# Fitting a nanobody to a cupin domain

This site on a cupin domain-containing protein from Actinomycetes mixes hydrophobic side chains with histidines and acids. How can a binder cover the greasy parts while satisfying the polar groups beside them?

Target sequence: MTAGSAPEFERVNLSAIPLDPVVAHAGQGTIRATTVVTGAQLAGGCNFIDVAELPPGTTIGAHRHTPAQEEFYLILAGRGLMRREDRTFEVGPGDLIRNPPGGLHGLSNTSDDVLRLFVFELSVGGDG

Starting nanobody: QVQLVESGGSLVQPGGSLRLSCAASGRISSNMLMGWFRQAPGKEREFVAAIRLSDGITNYADSAKGRFTLSRDNTKNTVYLQMNSLKPDDTAVYYCAALQGAFGIESPSLVQYWGQGTQVTVSS

Predicted complex (target, then binder):
């Protein structure tokens, strides 16, 4: 399913959105993900809102963003191991993890349960 | 809001070279990923290569490494796939793809914009 023209909404339940199989940033295994709001649907400042479920043993591969991208991961459920630059730390429900402009990050589900992830990314430098 | 138009597909002999182009129009974001997938008859669409428009960072499938080069011209909103040392296994419809999202472009399910495809045929 492509999200280039995702439906407009007032309210959506993120647990009910259909997800598609994805290999994320050359990571291990297949996660399940979709775009909730595309950049084309947003008024500005935010590049997209995505959600994902990471089954046990899967990863979002480590990758570096440009200086124009500031991105946040919010853990909705489950636990995992977050990489930020040269640091690795455990994450769990309610954790909000910032990847500042130019930052490197990745996420591994090292647990026995599904990890649920909410992602949004902001434009740096004003006009997007 | 983004339209992708491919060109350059042709019939070539094994060992030959071919250059594909994809011109993008509409609302193009600097942090957009653009790239190429291909689909051989009877097979699923598979990732070939992608480039991030803002800084030119590239990513290649193993089947493309060393033989294909992806480049960009942001003044024309166009990406190019230079294919060298072509093999019969490279025969496919090549699709330009674009998206803006958190998880990369390697999986076709997240692609937000597709081109119409251009046929590449490698036969002796």
């Amino acid at each position: 399913m492509t999200a280039g023209s995702a439906p407009e909404f007032e309210r959506v339940n993120l647990s009910a959105i259909p997800l598609d199989p994805v290999v994320a940033h050359a990571g291990q295994g297949t996660i399940r993900a979709t775009t909730v709001v595309t950049g084309a649907q947003l008024a500005g400042g935010c590049n997209f809102i995505d959600v994902a479920e990471l089954p046990p043993g899967t990863t979002i591969g480590a990758h570096r963003h440009t200086p124009a991208q500031e991105e946040f991961y919010l853990i909705l459920a489950g636990r995992g191991l977050m990489r930020r630059e040269d640091r690795t730390f455990e994450v769990g429900p309610g954790d909000l993890i910032r990847n500042p402009p130019g930052g490197l990050h990745g996420l591994s589900n090292t647990s026995d349960d599904v990890l649920r992830l909410f992602v949004f990314e902001l434009s740096v430098g004003g006009d997007g | 809001q983004v339209q992708l138009v491919e060109s350059g597909g042709s019939l070539v002999q094994p060992g030959g070279s071919l250059r594909l182009s994809c011109a993008a129009s509409g609302r193009i974001s600097s942090n957009m990923l653009m790239g190429w997938f291909r689909q051989a008859p009877g097979k699923e669409r598979e990732f070939v290569a992608a480039i991030r428009l803002s800084d030119g960072i590239t990513n290649y499938a193993d089947s493309a490494k060393g033989r294909f080069t992806l480049s960009r011209d942001n003044t024309k909103n166009t990406v190019y796939l230079q294919m060298n040392s072509l093999k019969p296994d490279d025969t496919a419809v090549y699709y330009c793809a674009a998206l803006q999202g958190a998880f990369g472009i390697e999986s076709p399910s997240l692609v937000q914009y597709w081109g119409q495809g251009t046929q590449v045929t490698v036969s002796s």

All structures and binding effects here are computed predictions, not laboratory measurements. Numbering runs sequentially along each chain, without an antibody numbering scheme. Each variant is built from and compared with the reference, the best design so far. Substitutions are always in the binder, whose binding loops are CDR1, CDR2 and CDR3.

## Around target His25

Q: What does Ile28Thr + Arg52Phe do?

A: The modelled interaction gets stronger, and this becomes the reference. In CDR2, Arg52 hydrogen-bonded to the target's Arg64 backbone and lay against Thr66; Phe52 instead meets target His25 and His63. Ring packing is the likely benefit, since position 28 makes no lasting contact either way, but neither substitution is tested alone.

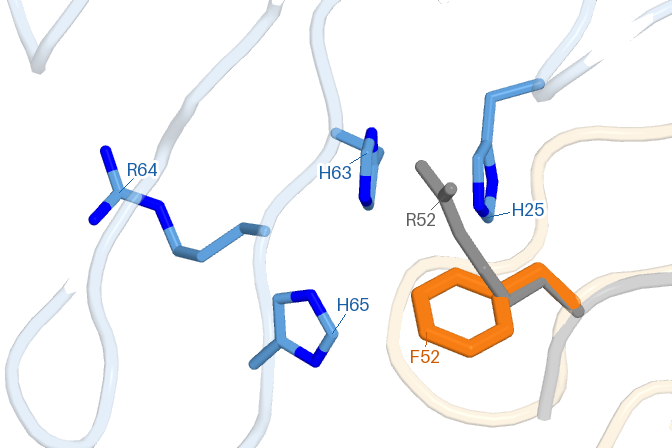
Arg52Phe beside target His25, His63 and Arg64, with the old binder overlaid on the new pose (old side chain gray, new orange, target blue). Only one of the repeated predictions is pictured each time, with dashes for its possible hydrogen bonds; the text counts only contacts that most of the models share.

Q: How does Phe103Leu + Glu106Asp fare?

A: The modelled interaction weakens. CDR3's Phe103 fills a largely hydrophobic target pocket. Leucine still reaches Ala24, Ala33 and Ile60 but loses Ile31, Asp50, Ala52, Leu117 and Val119, suggesting it is too small. Asp106 stays against target Val22 and hydrogen-bonds to the Val23 backbone.

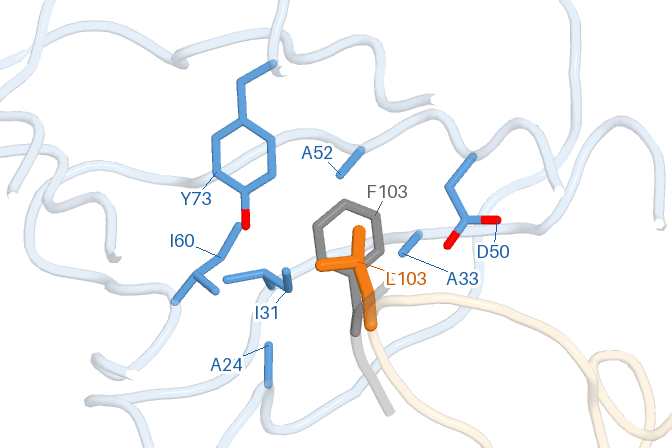
Phe103Leu among target Ala24, Ile31, Ala33 and Ile60.

Q: What follows from Phe52Tyr + Asn59Arg + Gly101Leu?

A: The modelled interaction is far weaker. No reliable pose emerges, so new contacts cannot be read. Previously, Asn59 rested on target Val23 and Gly101 grazed Phe48 and Asp50; all three replacements add bulk.

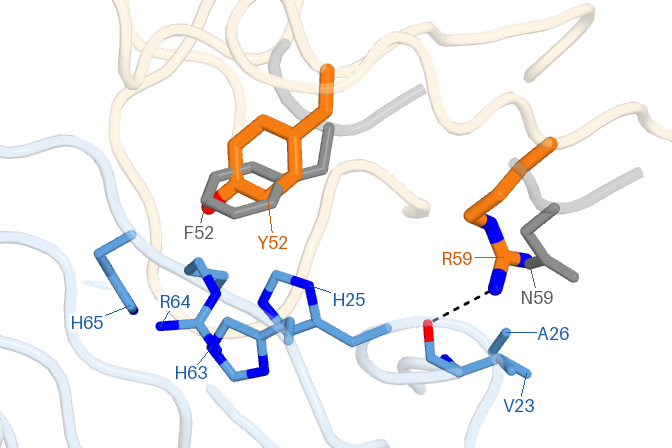
Phe52Tyr and Asn59Arg near target Val23, His25 and His63.

Q: And Phe52Ile + Gly101Ala?

A: This pair weakens the modelled interaction. Ile52 keeps target His25 but loses His63. Ala101 makes only glancing contacts, while binder Phe103 loses target Asp50. Either the missing ring or the added methyl could be responsible.

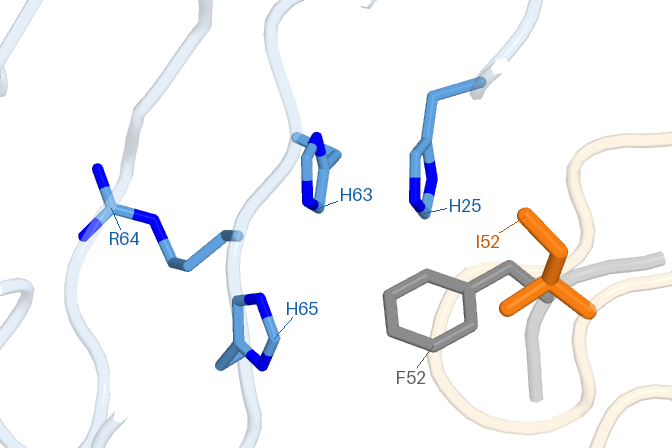
Phe52Ile beside target His25 and His63.

## Around target Asp20 and Asn47

Q: What does Asn31Ser + Ser109Arg change?

A: The modelled interaction strengthens, giving a new reference. In CDR3, Arg109 replaces serine's hydrogen bond to target Asp20 with packing and a salt bridge. In CDR1, Ser31 gives up asparagine's hydrogen bonds to target His65 and Glu121. The charge pair plausibly drives the gain, though it is not isolated.

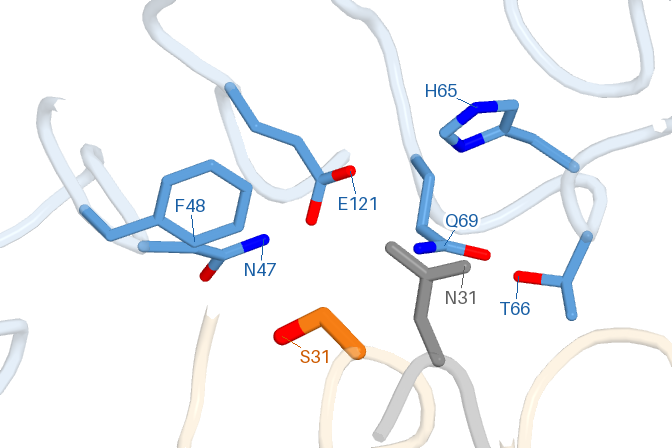
Asn31Ser near target His65, Gln69 and Glu121.

Q: What about Ser29Leu + Leu99Lys?

A: The modelled interaction is about the same, so the reference stays. Position 29 remains without a steady partner, and Lys99 only brushes target Thr35. Binder Ser30 and Ser31 gain hydrogen bonds to target Asn47 and Gln69, with no net benefit.

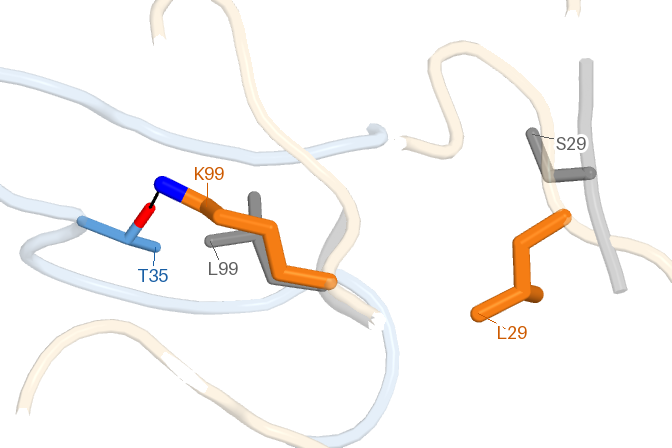
Leu99Lys and Ser29Leu, with target Thr35.

Q: How does Ser29Leu + Gln100Val + Ser107Ala compare?

A: The modelled interaction gets weaker. Leu29 skims target Asn47, and position 100 moves from Asn47 to Phe48. Ala107 lacks the hydroxyl that hydrogen-bonded to target Asp20, a possible cost in this setting.

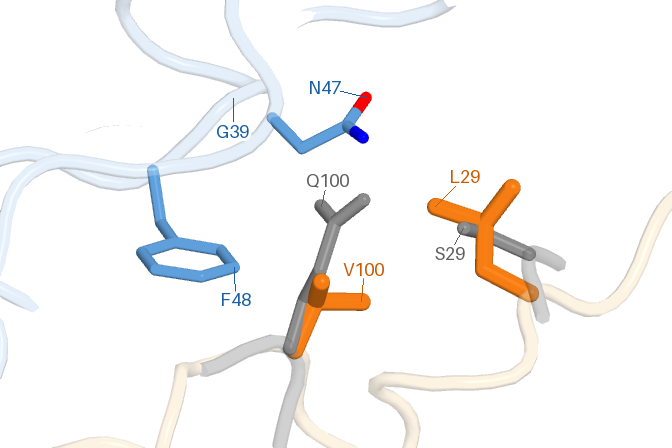
Gln100Val and Ser29Leu near target Asn47 and Phe48.

Q: What happens with Asn59Glu + Gly101Ile + Val111Ser?

A: The modelled interaction becomes much weaker, with no dependable pose. All three original residues touched the target only lightly. Branched isoleucine may not fit beside target Phe48 and Asp50, but the other substitutions could contribute.

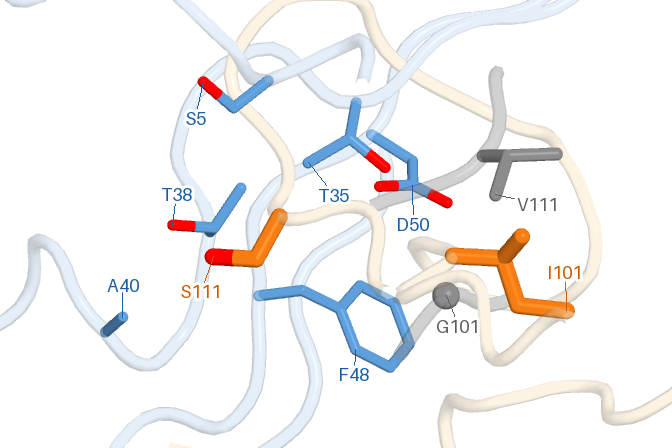
Val111Ser and Gly101Ile overlaid on the earlier design's pose, near target Ser5, Phe48 and Asp50.

Q: What comes of Ser31His + Phe52Lys + Leu110Tyr?

A: The modelled interaction weakens sharply, and the pose shifts. His31 hydrogen-bonds to target His65 and Glu71, and Tyr110 to Asp20 and Thr34. However, Lys52 hardly reaches target His25, which binder Ile57 also loses. The new bonds apparently cannot compensate for the disturbed packing.

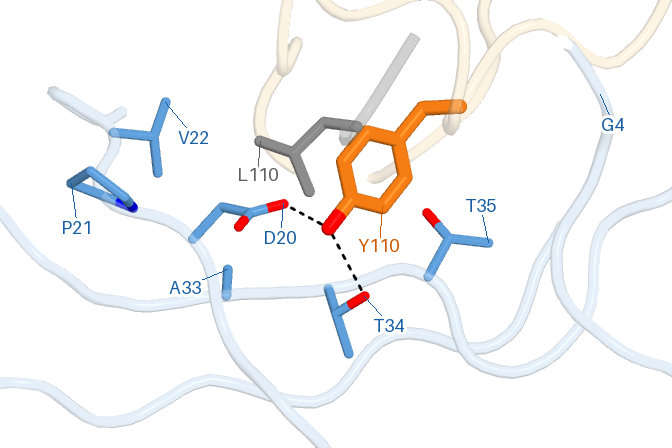
Leu110Tyr beside target Asp20, Thr34 and Thr35.

Q: Does Gln100Val + Pro108Val matter?

A: The modelled interaction is essentially unchanged, and the reference is kept. Valine lies against target Asn47 as glutamine did, suggesting the amide is dispensable. Position 108 has no steady partner before or after.

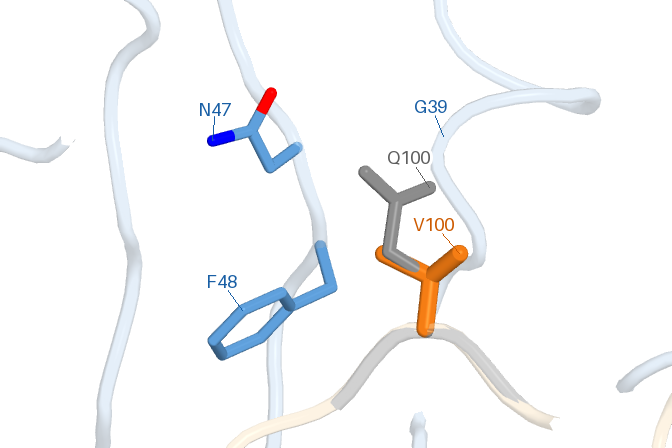
Gln100Val near target Asn47 and Phe48.

## Along the CDR3 loop

Q: What does Gly101Trp + Ile105Arg do?

A: It makes the modelled interaction far weaker and leaves no credible pose. Tryptophan may overcrowd glycine's spot by target Phe48 and Asp50, while arginine brings charge to a position that grazed hydrophobic Val22.

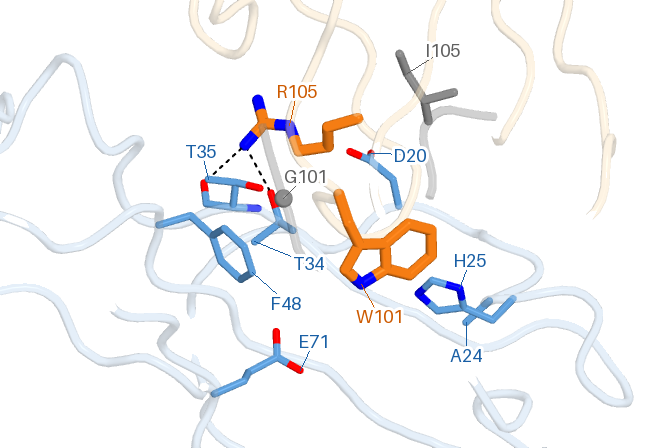
Ile105Arg and Gly101Trp, with target Asp20, Thr35 and Phe48.

Q: And Gly104Phe + Ile105Arg?

A: The modelled interaction is again much weaker, and the binder cannot be placed with confidence. Both positions lay lightly against target Val22. Glycine may permit a turn that phenylalanine resists, although Ile105Arg, shared with the previous variant, is also suspect.

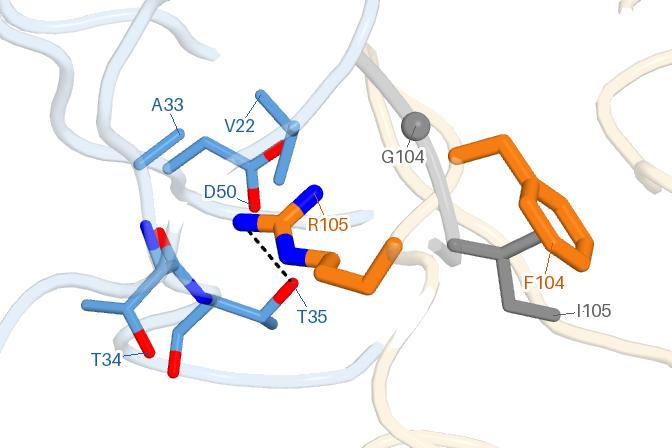
Ile105Arg and Gly104Phe near target Val22, Ala33 and Thr34.

Q: How does Ala102Val + Arg109Gln turn out?

A: The modelled interaction gets far weaker. Val102 retains the backbone hydrogen bonds to target His25 and Asp50, but binder Phe103 loses target Ala24, hinting at crowding. Neutral Gln109 forfeits the salt bridge to target Asp20. Both could hurt.

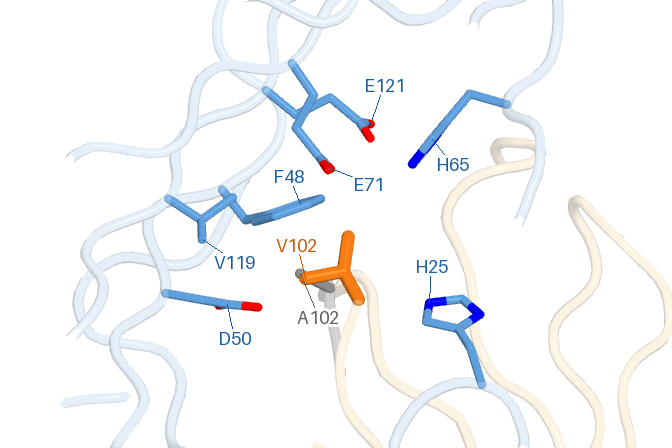
Ala102Val among target His25, Phe48 and Asp50.

Q: What is the effect of Ser107Tyr + Leu110Lys?

A: The modelled interaction weakens greatly. Tyr107 lies on target Asp20 and Pro21 without serine's hydrogen bond. Lys110 trades target Thr34 for Val22 and a bond to the Ala33 backbone. Binder Phe103 loses target Leu117, so the loop may sit less well.

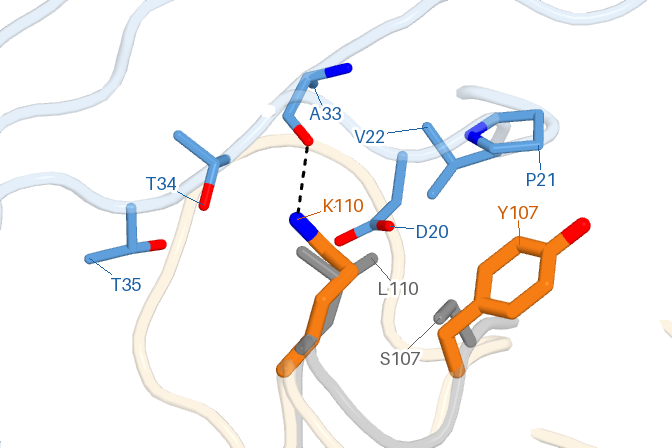
Leu110Lys and Ser107Tyr near target Asp20, Pro21 and Ala33.

## The flanking loops and the base of CDR3

Q: What does Ser30Tyr + Asp55Asn + Tyr113Lys produce?

A: A far weaker modelled interaction. Position 30 loses light contacts with target Thr66 and Gln69, position 113 loses Ala40, and Asn55 only grazes His63. Binder Ile57 also leaves target His25. These modest changes do not readily explain so large a drop.

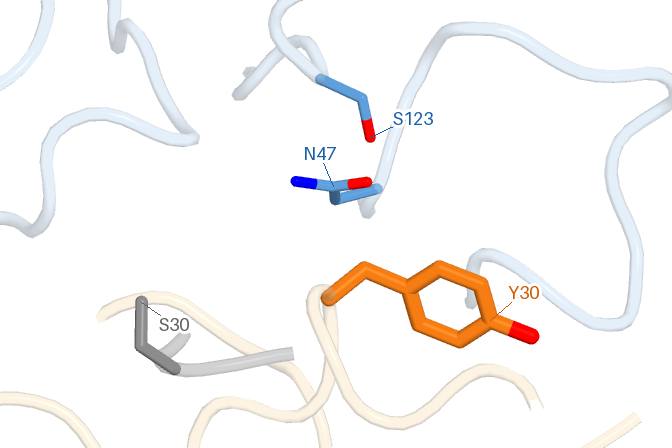
Ser30Tyr with target Asn47 and Ser123, the old binder overlaid on the new pose.

Q: How does Ser54Gly + Gly101Arg perform?

A: The modelled interaction is much weaker. Gly54 loses a faint contact with target Gln69. Arg101 forms a salt bridge with target Asp50, but binder Phe103 loses Asp50 and Leu117. The charge pair may come at the expense of pocket packing.

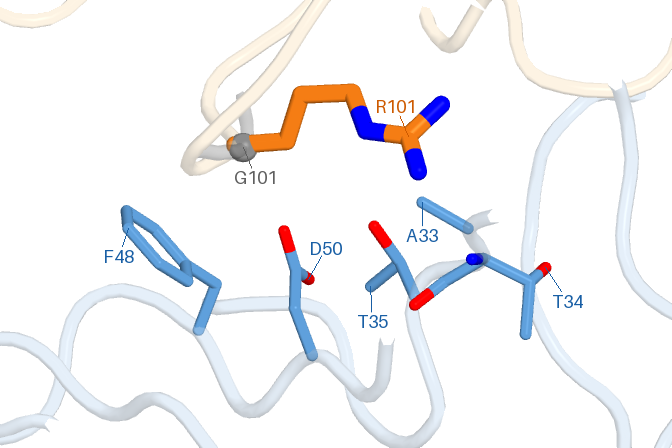
Gly101Arg beside target Thr34, Phe48 and Asp50.

Q: What happens with Ser29Leu + Asp55Ser + Leu99Lys?

A: The modelled interaction gets stronger, and this variant becomes the reference. Lys99 hydrogen-bonds to target Thr35, while Leu29 has no steady partner. The earlier Ser29Leu + Leu99Lys made little difference, so Asp55Ser supplies the gain in this combination. Aspartate grazed target His25, His63 and Arg64, whereas serine makes no lasting contact. Removing a poorly paired charge may help, but the contacts do not establish why.

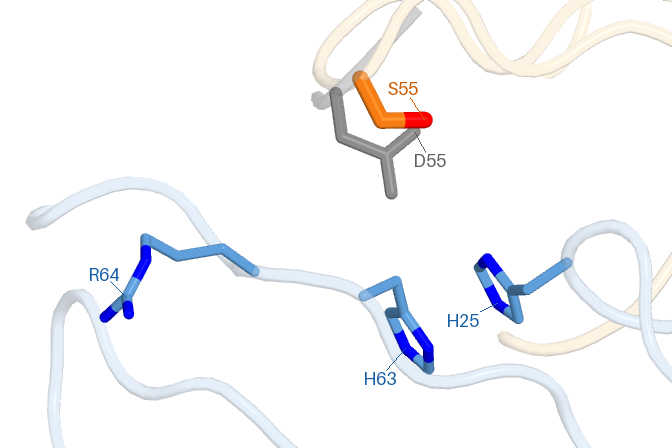
Asp55Ser near target His25, His63 and Arg64.

Q: What does Gln100Val + Ser107Ala do here?

A: The modelled interaction holds roughly steady, and the reference stands. Val100 keeps target Phe48 but loses Asn47; Ala107 rests on Asp20 without a hydrogen bond. This pair appeared in a weaker variant earlier, so its cost seems to depend on the surrounding sequence.

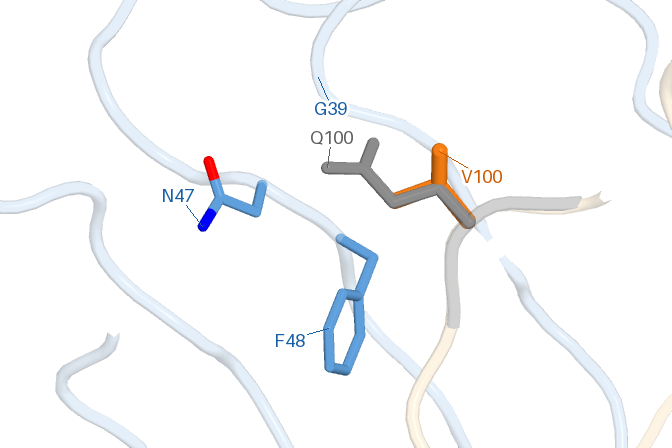
Gln100Val beside target Asn47 and Phe48.

## The whole interface

The best design carries Ile28Thr + Ser29Leu + Asn31Ser + Arg52Phe + Asp55Ser + Leu99Lys + Ser109Arg. Its modelled interaction is far stronger than the starting nanobody's, and its interface is confidently predicted.

Final nanobody: QVQLVESGGSLVQPGGSLRLSCAASGRTLSSMLMGWFRQAPGKEREFVAAIFLSSGITNYADSAKGRFTLSRDNTKNTVYLQMNSLKPDDTAVYYCAAKQGAFGIESPRLVQYWGQGTQVTVSS

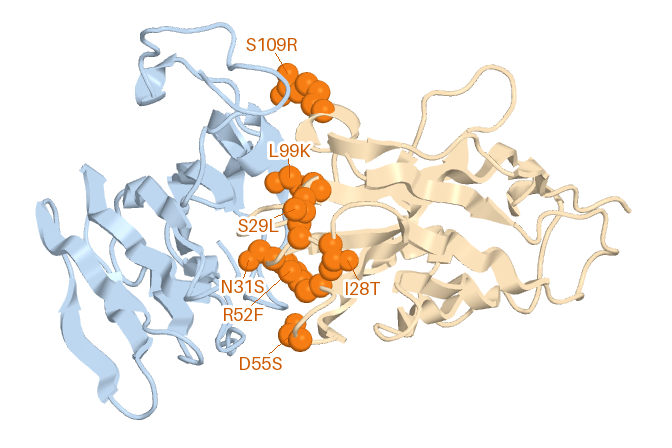
The final complex, with the target pale blue, the binder pale orange and side chains that differ from the start as orange spheres.

The predictions favor a CDR3 anchor in which Phe103 fills the target pocket lined by Ile31, Ile60, Leu117 and Val119, while small Ala102 presents its backbone to target His25 and Asp50. In CDR2, they favor Phe52 and Ile57 against target His25, with serine at 55.

At the polar edges, they favor Arg109 paired with target Asp20, flanked by Ser107 and Leu110, and Lys99 reaching target Thr35. Binder Ser30 and Ser31 supply small hydrogen-bonding groups for target Asn47, Gln69 and Glu121. Positions 100 and 108 appear more tolerant.

Although most substitutions were tested only in combination, the predictions argue against enlarging binder Gly101, Ala102 or Gly104, placing arginine at 105, or shrinking Phe103. Extra hydrogen bonds and salt bridges appear to offer little when they disturb the packing around the target's pocket and His25.